Researcher: The target is an anti-sigma factor antagonist from Amycolatopsis: MIEGPPARVNFALELTSTGAATVLKAIGEIDASVSGELRDRLAAAIEAGAPVLADLSEVTFCDSTGLTALIHAHRAAVAAGTRFVLVTKQRAVLRPISLLGLAEILEIHPDVEAARTALG

The starting antibody Fv has heavy (HC) and light (LC) chains, each numbered sequentially: VH: QVQLVQSGAEVKKPGSSVKVSCKASGGTLGDYYISWVRQAPGQGLEWMGGILILVDLKNYAQKFQGRVTITADESTSTAYMELSSLRSEDTAVYYCARHPLLLLDSDDDDPVWGQGTLVTVSS VL: AIRMTQSPSSVSASVGDRVTITCRASQGDGELLAWYQQKPGRAPKLLISTASNRVSGVPSRFSGGGSGRGFTLTISSLQLEDFATYYCQQMNYKNSTFGQGTKVEIK

Predicted starting complex, target first:
């Protein structure tokens, strides 16, 4: 049996498309070891100009560095005139957003289909 | 090693306004939540409001809604609190505090408090 | 707004005593319940976050507990430097509230 997971065994980041939107799916735990990559990938997707969907539906942990990455993505999207939306039902993501009062700023949908509908 | 340095004590007349500054030395404010807390002489701590600087998201205690304005300048690492329509019961020490966005884990910096600014409101 | 009721308002104690301070929230789930120590003329110092998480550098004689709406701060063996006023805070960045404080005084 071969055992050799990536250095970030608790995190994966996948780029896909749905309709006209770019989907960046994060899986696992977002902390300081991966938040820089998440931020950079979101910024690049936003710069490309299509709507960006951050699929956080399989994110089980998100610390302040992860939230900071999402906030910077939001700022970049506003500056670029690009739609930026989040997908999650995970309490690990929703609770910190609610506690900081960010639910009125970040556009959040329960699943990818709802997000696609909202993006139009 | 990060310090929050607040502006000096002020004496104000009733009906006027005061603006207290809070500058980070040896660090930044930009990725943090900044809160303002006051303490009248011999009294407890009272939360006034706060700001999440990155998105200019401000929240105020209902008691101060309409009289308090919290702002920040990310480029100078300085937060401000302005309280208007001052009255004698506003005499207090005013503190700023820098918090990590979350207090749920131990991988962030400790909260940092300013030294406090005495504001005295008297005729 | 959340009301935080803290008791007792003061306690007179000796070095070595066990001191327990309670805090009850009128609402909320209490996961962001914090405990602070404040000495005269000084800014507050965070001791306990999220009801029970001891901040780095805080002595192990300080412990926090409780859930829901009822919380405790315990000092298992009071030291000379522990005479101070203690506050709980329910932290929700949209709406936050401190308890009224508990003064721990030398007997």
């Amino acid at each position: 049996m071969i055992e050799g997971p990536p250095a970030r065994v608790n995190f994966a980041l996948e780029l896909t498309s749905t309709g006209a939107a770019t989907v960046l799916k994060a899986i696992g735990e977002i902390d300081a070891s991966v938040s820089g990559e998440l931020r950079d990938r979101l910024a690049a997707a936003i710069e490309a100009g299509a709507p960006v969907l951050a699929d956080l539906s399989e994110v089980t942990f998100c610390d302040s560095t992860g939230l900071t990455a999402l906030i910077h993505a939001h700022r970049a999207a506003v500056a670029a005139g690009t739609r930026f939306v989040l997908v999650t039902k995970q309490r690990a993501v929703l609770r910190p957003i609610s506690l900081l009062g960010l639910a009125e700023i970040l556009e959040i949908h329960p699943d990818v289909e709802a997000a696609r509908t909202a993006l139009g | 090693q990060v310090q929050l340095v607040q502006s000096g004590a002020e004496v104000k007349k009733p009906g006027s306004s005061v603006k207290v500054s809070c500058k980070a030395s040896g660090g930044t404010l930009g990725d943090y939540y900044i809160s303002w807390v006051r303490q009248a002489p011999g009294q407890g701590l009272e939360w006034m409001g706060g700001i999440l600087i990155l998105v200019d998201l401000k929240n105020y205690a209902q008691k101060f809604q309409g009289r308090v304005t919290i702002t920040a300048d990310e480029s100078t690492s300085t937060a401000y609190m302005e309280l208007s329509s001052l009255r004698s019961e506003d005499t207090a020490v005013y503190y700023c505090a820098r918090h990590p966005l979350l207090l749920l884990d131990s991988d962030d910096d400790d909260p940092v408090w300013g030294q406090g600014t005495l504001v005295t409101v008297s005729s | 707004a959340i009301r935080m009721t803290q008791s007792p308002s003061s306690v007179s104690a000796s070095v070595g005593d066990r001191v327990t301070i309670t805090c009850r929230a009128s609402q909320g789930d209490g996961e962001l319940l914090a405990w602070y120590q404040q000495k005269p003329g000084r800014a507050p110092k965070l001791l306990i976050s999220t009801a029970s998480n001891r901040v780095s550098g805080v002595p192990s004689r300080f412990s926090g507990g409780g859930s829901g709406r009822g919380f405790t701060l315990t000092i298992s063996s009071l030291q000379l430097e522990d005479f101070a006023t203690y506050y709980c805070q329910q932290m929700n960045y949209k709406n936050s509230t401190f308890g009224q404080g508990t003064k721990v005084e030398i007997k």

Modeller: All structures and binding outcomes here are computed predictions, not measurements.

Researcher: The first mutant has HC Leu52 to Tyr, HC Leu54 to Gln and LC Leu32 to Ser. What happens?

Modeller: HC Leu52 touches target Leu102, HC Leu54 lies against target Ile71, His72 and Arg75, and LC Leu32 meets target Leu99. Predicted binding is reduced. Tyr52 shifts to Ile71, Gln54 keeps only Arg75, now with hydrogen bonds, and Ser32 loses contact. The new bonds probably cannot repay the lost hydrophobic packing.

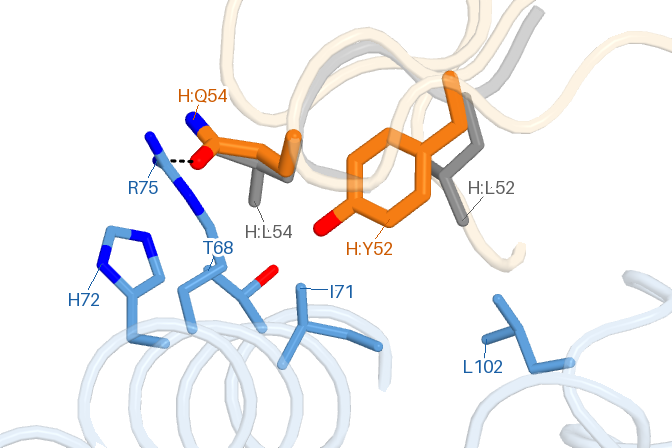
HC Leu52 to Tyr and Leu54 to Gln, with old side chains gray, new ones orange, and target Ile71, His72, Arg75 and Leu102 blue. Only one of the repeated predictions is pictured each time, with dashes for its possible hydrogen bonds; the text counts only contacts that most of the models share.

Researcher: Back on the starting design, what about HC Asp31 to Gln, HC Asp105 to Ile and LC Asp29 to Gly?

Modeller: Asp31 touches target Thr68 and hydrogen-bonds to His72, Asp105 sits near the like-charged target Asp63, and Asp29 forms a salt bridge with target Arg95. This is predicted to impair binding. Ile105 gains target Pro96, but losing the His72 bond and the salt bridge may outweigh that.

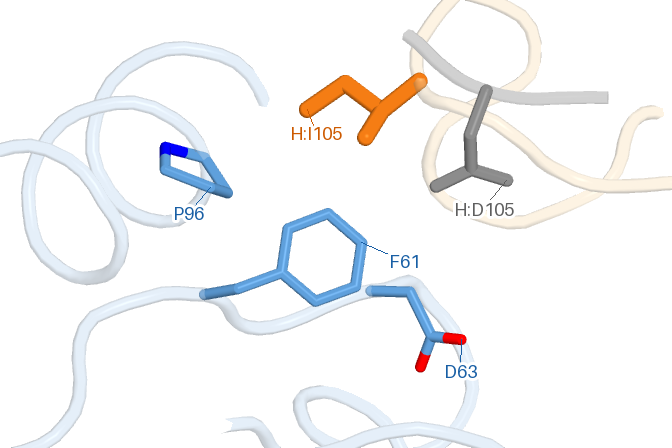
HC Asp105 to Ile, beside target Phe61, Asp63 and Pro96.

Researcher: And LC Asn53 to Thr alone?

Modeller: Asn53 has no stable contact with the target. Predicted binding is improved, making this the working design. Thr53 makes no lasting contact either. HC Asp105 and Asp107 no longer crowd target Asp63, perhaps easing repulsion, but no direct contact explains the gain.

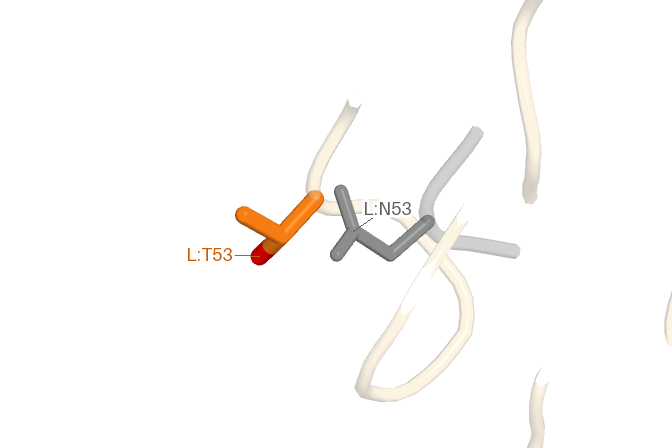
LC Asn53 to Thr, with no target residue near enough to show.

Researcher: What do HC Val55 to Ile and HC Leu101 to Lys do?

Modeller: Val55 rests on target Ile105, while Leu101 touches target Leu100 and bonds through its backbone to target Ser64. The mutant scores far below the working design. It cannot be placed reliably, so its contacts are unknown. A charge facing Leu100 is a plausible cause, though the replacements are not separated.

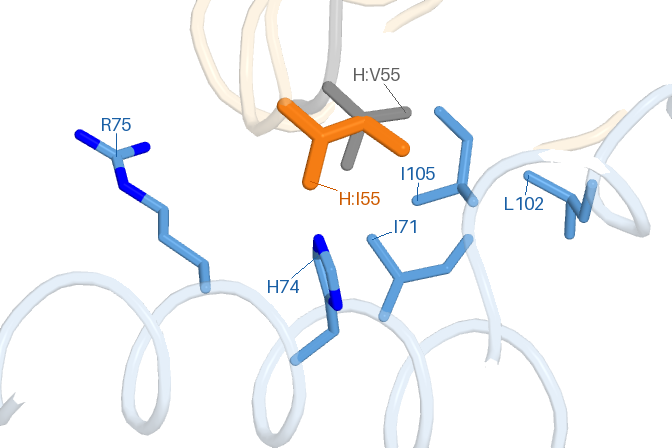
HC Val55 to Ile, near target Ile71, Leu102 and Ile105.

Researcher: How about LC Tyr93 to Pro?

Modeller: Tyr93 covers target Leu99, Leu100 and Gly101, with a backbone hydrogen bond to Leu99. Predicted binding is essentially unchanged, so the working design stays. Proline, which lacks a backbone NH, keeps only Leu100. New packing by HC Leu52 and Leu101 may compensate.

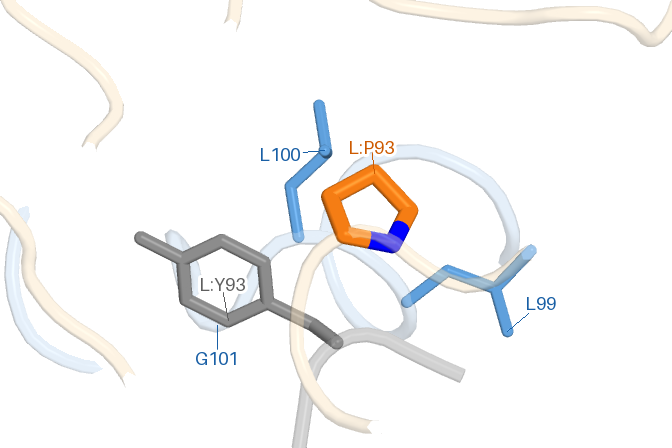
LC Tyr93 to Pro, beside target Leu99, Leu100 and Gly101.

Researcher: Suppose LC Tyr93 to Pro comes with HC Leu104 to Asp?

Modeller: Tyr93 has those same contacts, and Leu104 only grazes target Ser64. The predicted effect is positive, and both are kept. Pro93 again touches target Leu100, while Asp104 hydrogen-bonds to the side chain and backbone of Ser64. Since proline alone is neutral, this carboxylate probably supplies the gain.

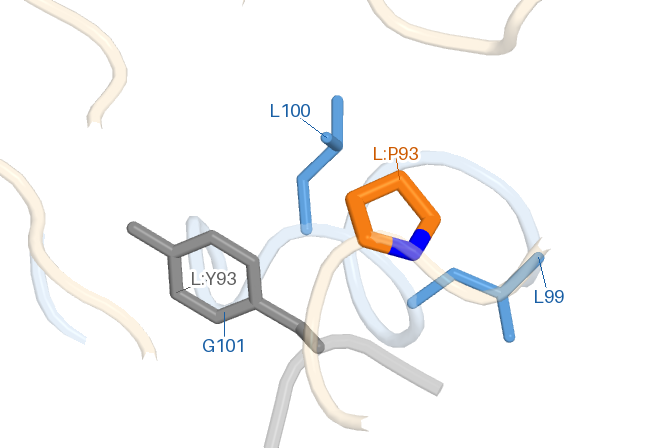
LC Tyr93 to Pro in the paired mutant, with target Leu99, Leu100 and Gly101.

Researcher: What follows from HC Tyr33 to His, Leu57 to Pro and Leu102 to Ile?

Modeller: Tyr33 brushes target Leu100, and Leu57 touches target Gly101, Leu102 and Ile105. HC Leu102 nestles among target Asp63, Leu67, Pro96 and Leu100, its backbone bonded to Ser64. Predicted binding is much weaker. His33 loses contact, Pro57 retains only Ile105, Ile102 reaches just Ser64 and Leu67, and the HC Asp104 bonds vanish. Isoleucine's earlier branching may fit poorly, although proline could also distort its loop.

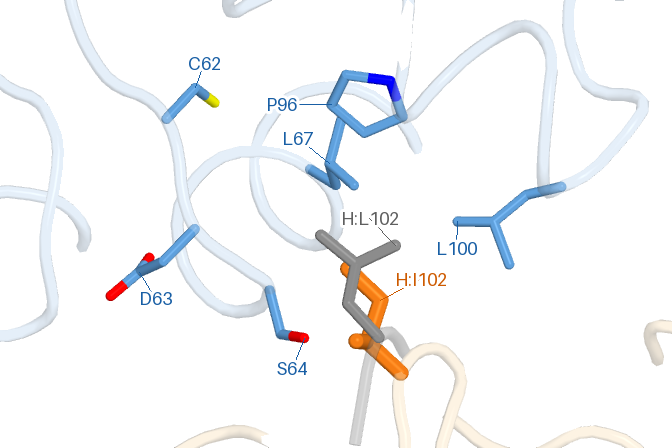
HC Leu102 to Ile, among target Ser64, Leu67, Pro96 and Leu100.

Researcher: And LC Asp29 to Leu with LC Asn92 to Leu?

Modeller: Asp29 pairs with target Arg95, and Asn92 skims target Leu99. Predicted binding is about the same, and neither is kept. Both leucines touch those partners only lightly, suggesting that this salt bridge is dispensable.

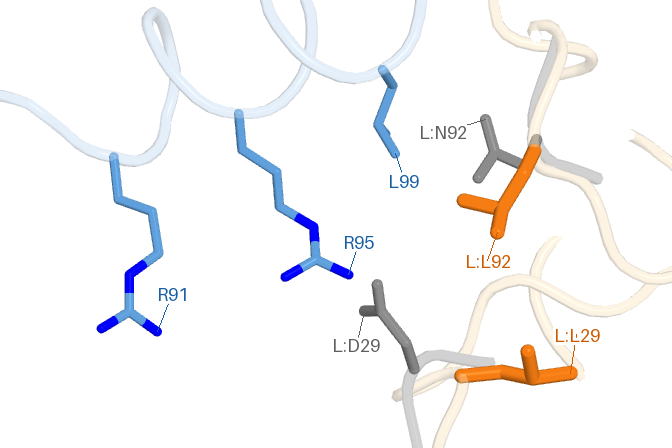
LC Asp29 to Leu and Asn92 to Leu, near target Arg91, Arg95 and Leu99.

Researcher: What about HC Asn59 to Ile, Pro100 to Ser and Leu101 to Arg?

Modeller: Asn59 grazes target Leu100, and Pro100 grazes target Ser64. Leu101 contacts target Leu67 and Leu100, with its backbone bond to Ser64. The predicted effect is strongly negative. The antibody docks differently, with Ile59 on target Ile105, Ser100 on target Leu99 and Leu100, and Arg101 hardly engaged. Arginine probably suits this hydrophobic patch poorly, and losing proline may loosen the loop.

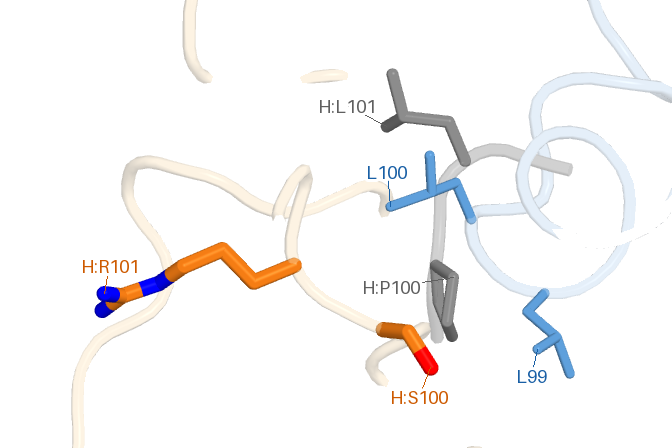
HC Leu101 to Arg and Pro100 to Ser near target Leu99 and Leu100, with the old binder overlaid on the new pose.

Researcher: How do HC Leu54 to Phe and HC Asn59 to Leu fare?

Modeller: Leu54 sits against target Ile71, His72 and Arg75, and Asn59 just reaches target Leu100. Predicted binding is greatly reduced. Phe54 keeps the same partners, Leu59 has none, and HC Leu57 loses target Gly101. These modest shifts do not explain so large a drop.

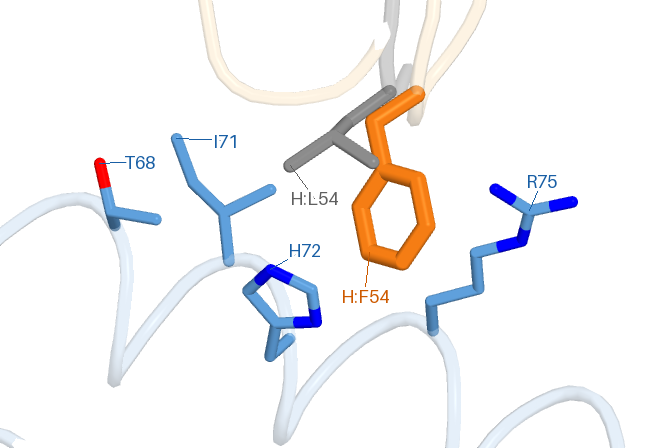
HC Leu54 to Phe, beside target Ile71, His72 and Arg75.

Researcher: Consider HC Leu101 to Asp, HC Ser106 to Arg and LC Lys94 to Phe.

Modeller: Leu101 holds target Ser64, Leu67 and Leu100, Ser106 touches target Asp63 and Ser64, and Lys94 has no regular partner. This is predicted to impair binding severely, and no dependable pose emerges. Every mutant with a charge at HC 101 fares badly, which suggests a need for hydrophobicity, though each carries other replacements.

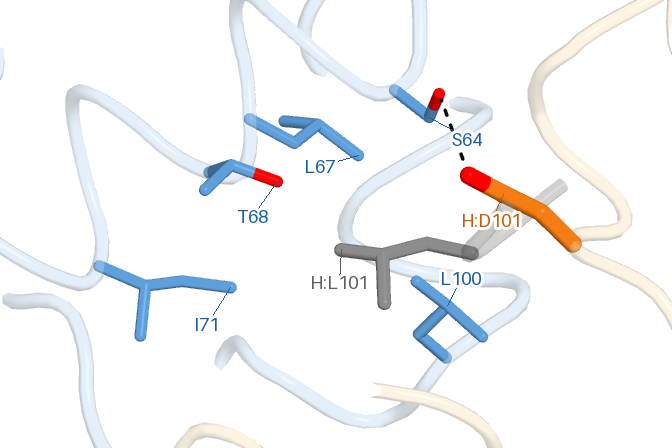
HC Leu101 to Asp, near target Ser64, Leu67 and Leu100.

Researcher: What of HC Tyr33 to Ile and HC Leu57 to Ile?

Modeller: Tyr33 brushes target Leu100, while Leu57 lies on target Gly101, Leu102 and Ile105. The mutant scores above the working design and takes its place. Both isoleucines make only glancing contacts, leaving the gain unexplained.

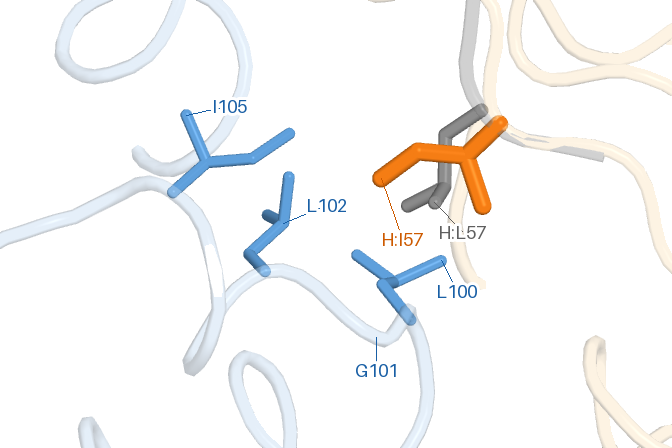
HC Leu57 to Ile, near target Leu100, Gly101, Leu102 and Ile105.

Researcher: And HC Leu54 to Thr with LC Leu32 to Lys?

Modeller: Leu54 still meets target Ile71, His72 and Arg75, and Leu32 lightly touches target Leu99. Predicted binding is weaker. Thr54 makes only a backbone hydrogen bond to Arg75, and Lys32 has no stable partner. Threonine may be too short to cover this helix as leucine does.

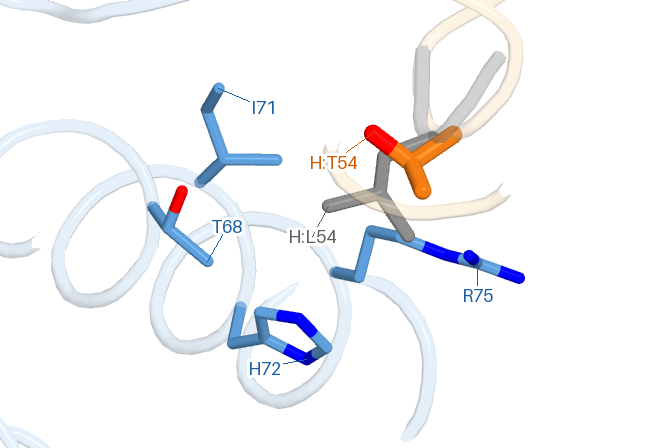
HC Leu54 to Thr, beside target Ile71, His72 and Arg75.

Researcher: What happens with HC Ile34 to Val, HC Asp104 to Glu and LC Glu31 to Asp?

Modeller: Ile34 has no lasting target contact, Asp104 bonds to target Ser64 near Asp63, and Glu31 pairs with target Arg95. Predicted binding is stronger, and all three are kept. None of the new residues holds the target steadily, but HC Asp105 takes over the Ser64 bonds. The loop may sit better this way, though no single replacement can be credited.

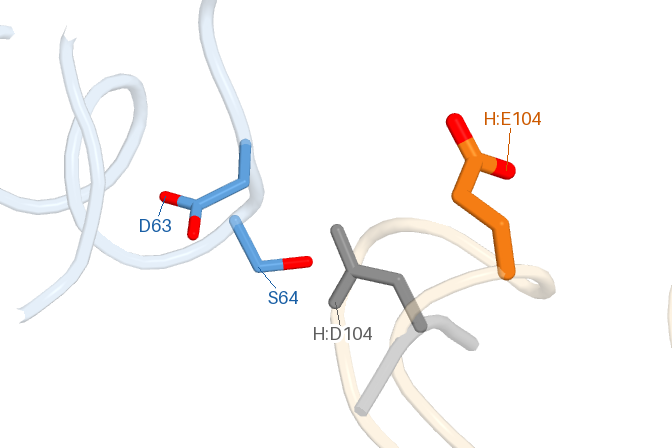
HC Asp104 to Glu, near target Asp63 and Ser64.

Researcher: Which design is best overall?

Modeller: That one, with predicted binding far stronger than at the start and a confidently modelled interface. It carries HC Ile33, Val34, Ile57 and Glu104, and LC Asp31, Thr53 and Pro93: VH: QVQLVQSGAEVKKPGSSVKVSCKASGGTLGDYIVSWVRQAPGQGLEWMGGILILVDIKNYAQKFQGRVTITADESTSTAYMELSSLRSEDTAVYYCARHPLLLEDSDDDDPVWGQGTLVTVSS VL: AIRMTQSPSSVSASVGDRVTITCRASQGDGDLLAWYQQKPGRAPKLLISTASTRVSGVPSRFSGGGSGRGFTLTISSLQLEDFATYYCQQMNPKNSTFGQGTKVEIK

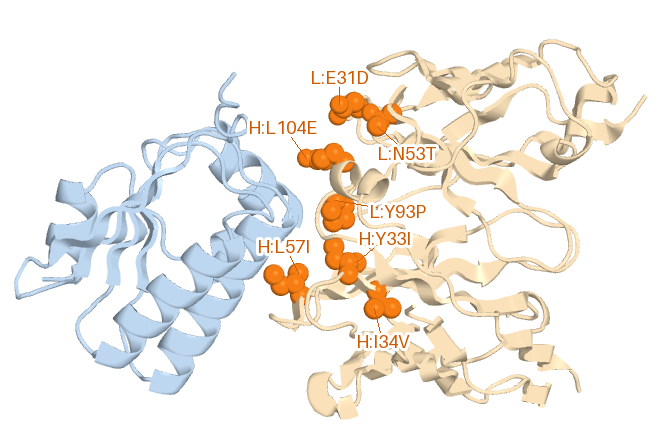
The final complex, with the target pale blue, the binder pale orange and side chains that differ from the start as orange spheres.

Researcher: What does this target want from a binder?

Modeller: The predictions favor aliphatic side chains over its hydrophobic helices. HC Leu101 and Leu102 together cover target Leu67, Pro96 and Leu100, HC Leu54 fits target Ile71, His72 and Arg75, and HC Val55 meets target Ile105. HC Leu52, LC Leu32 and LC Pro93 surround target Leu99 and Leu100.

Around that core, they favor an aspartate at HC 104 or 105 bonding to target Ser64, and retain HC Asp31 at target His72 and HC Glu74 at target Arg75. Judging from combined replacements, they disfavor charge at HC 101, polar or bulkier residues at HC 54, and disturbing the fit of HC Leu102.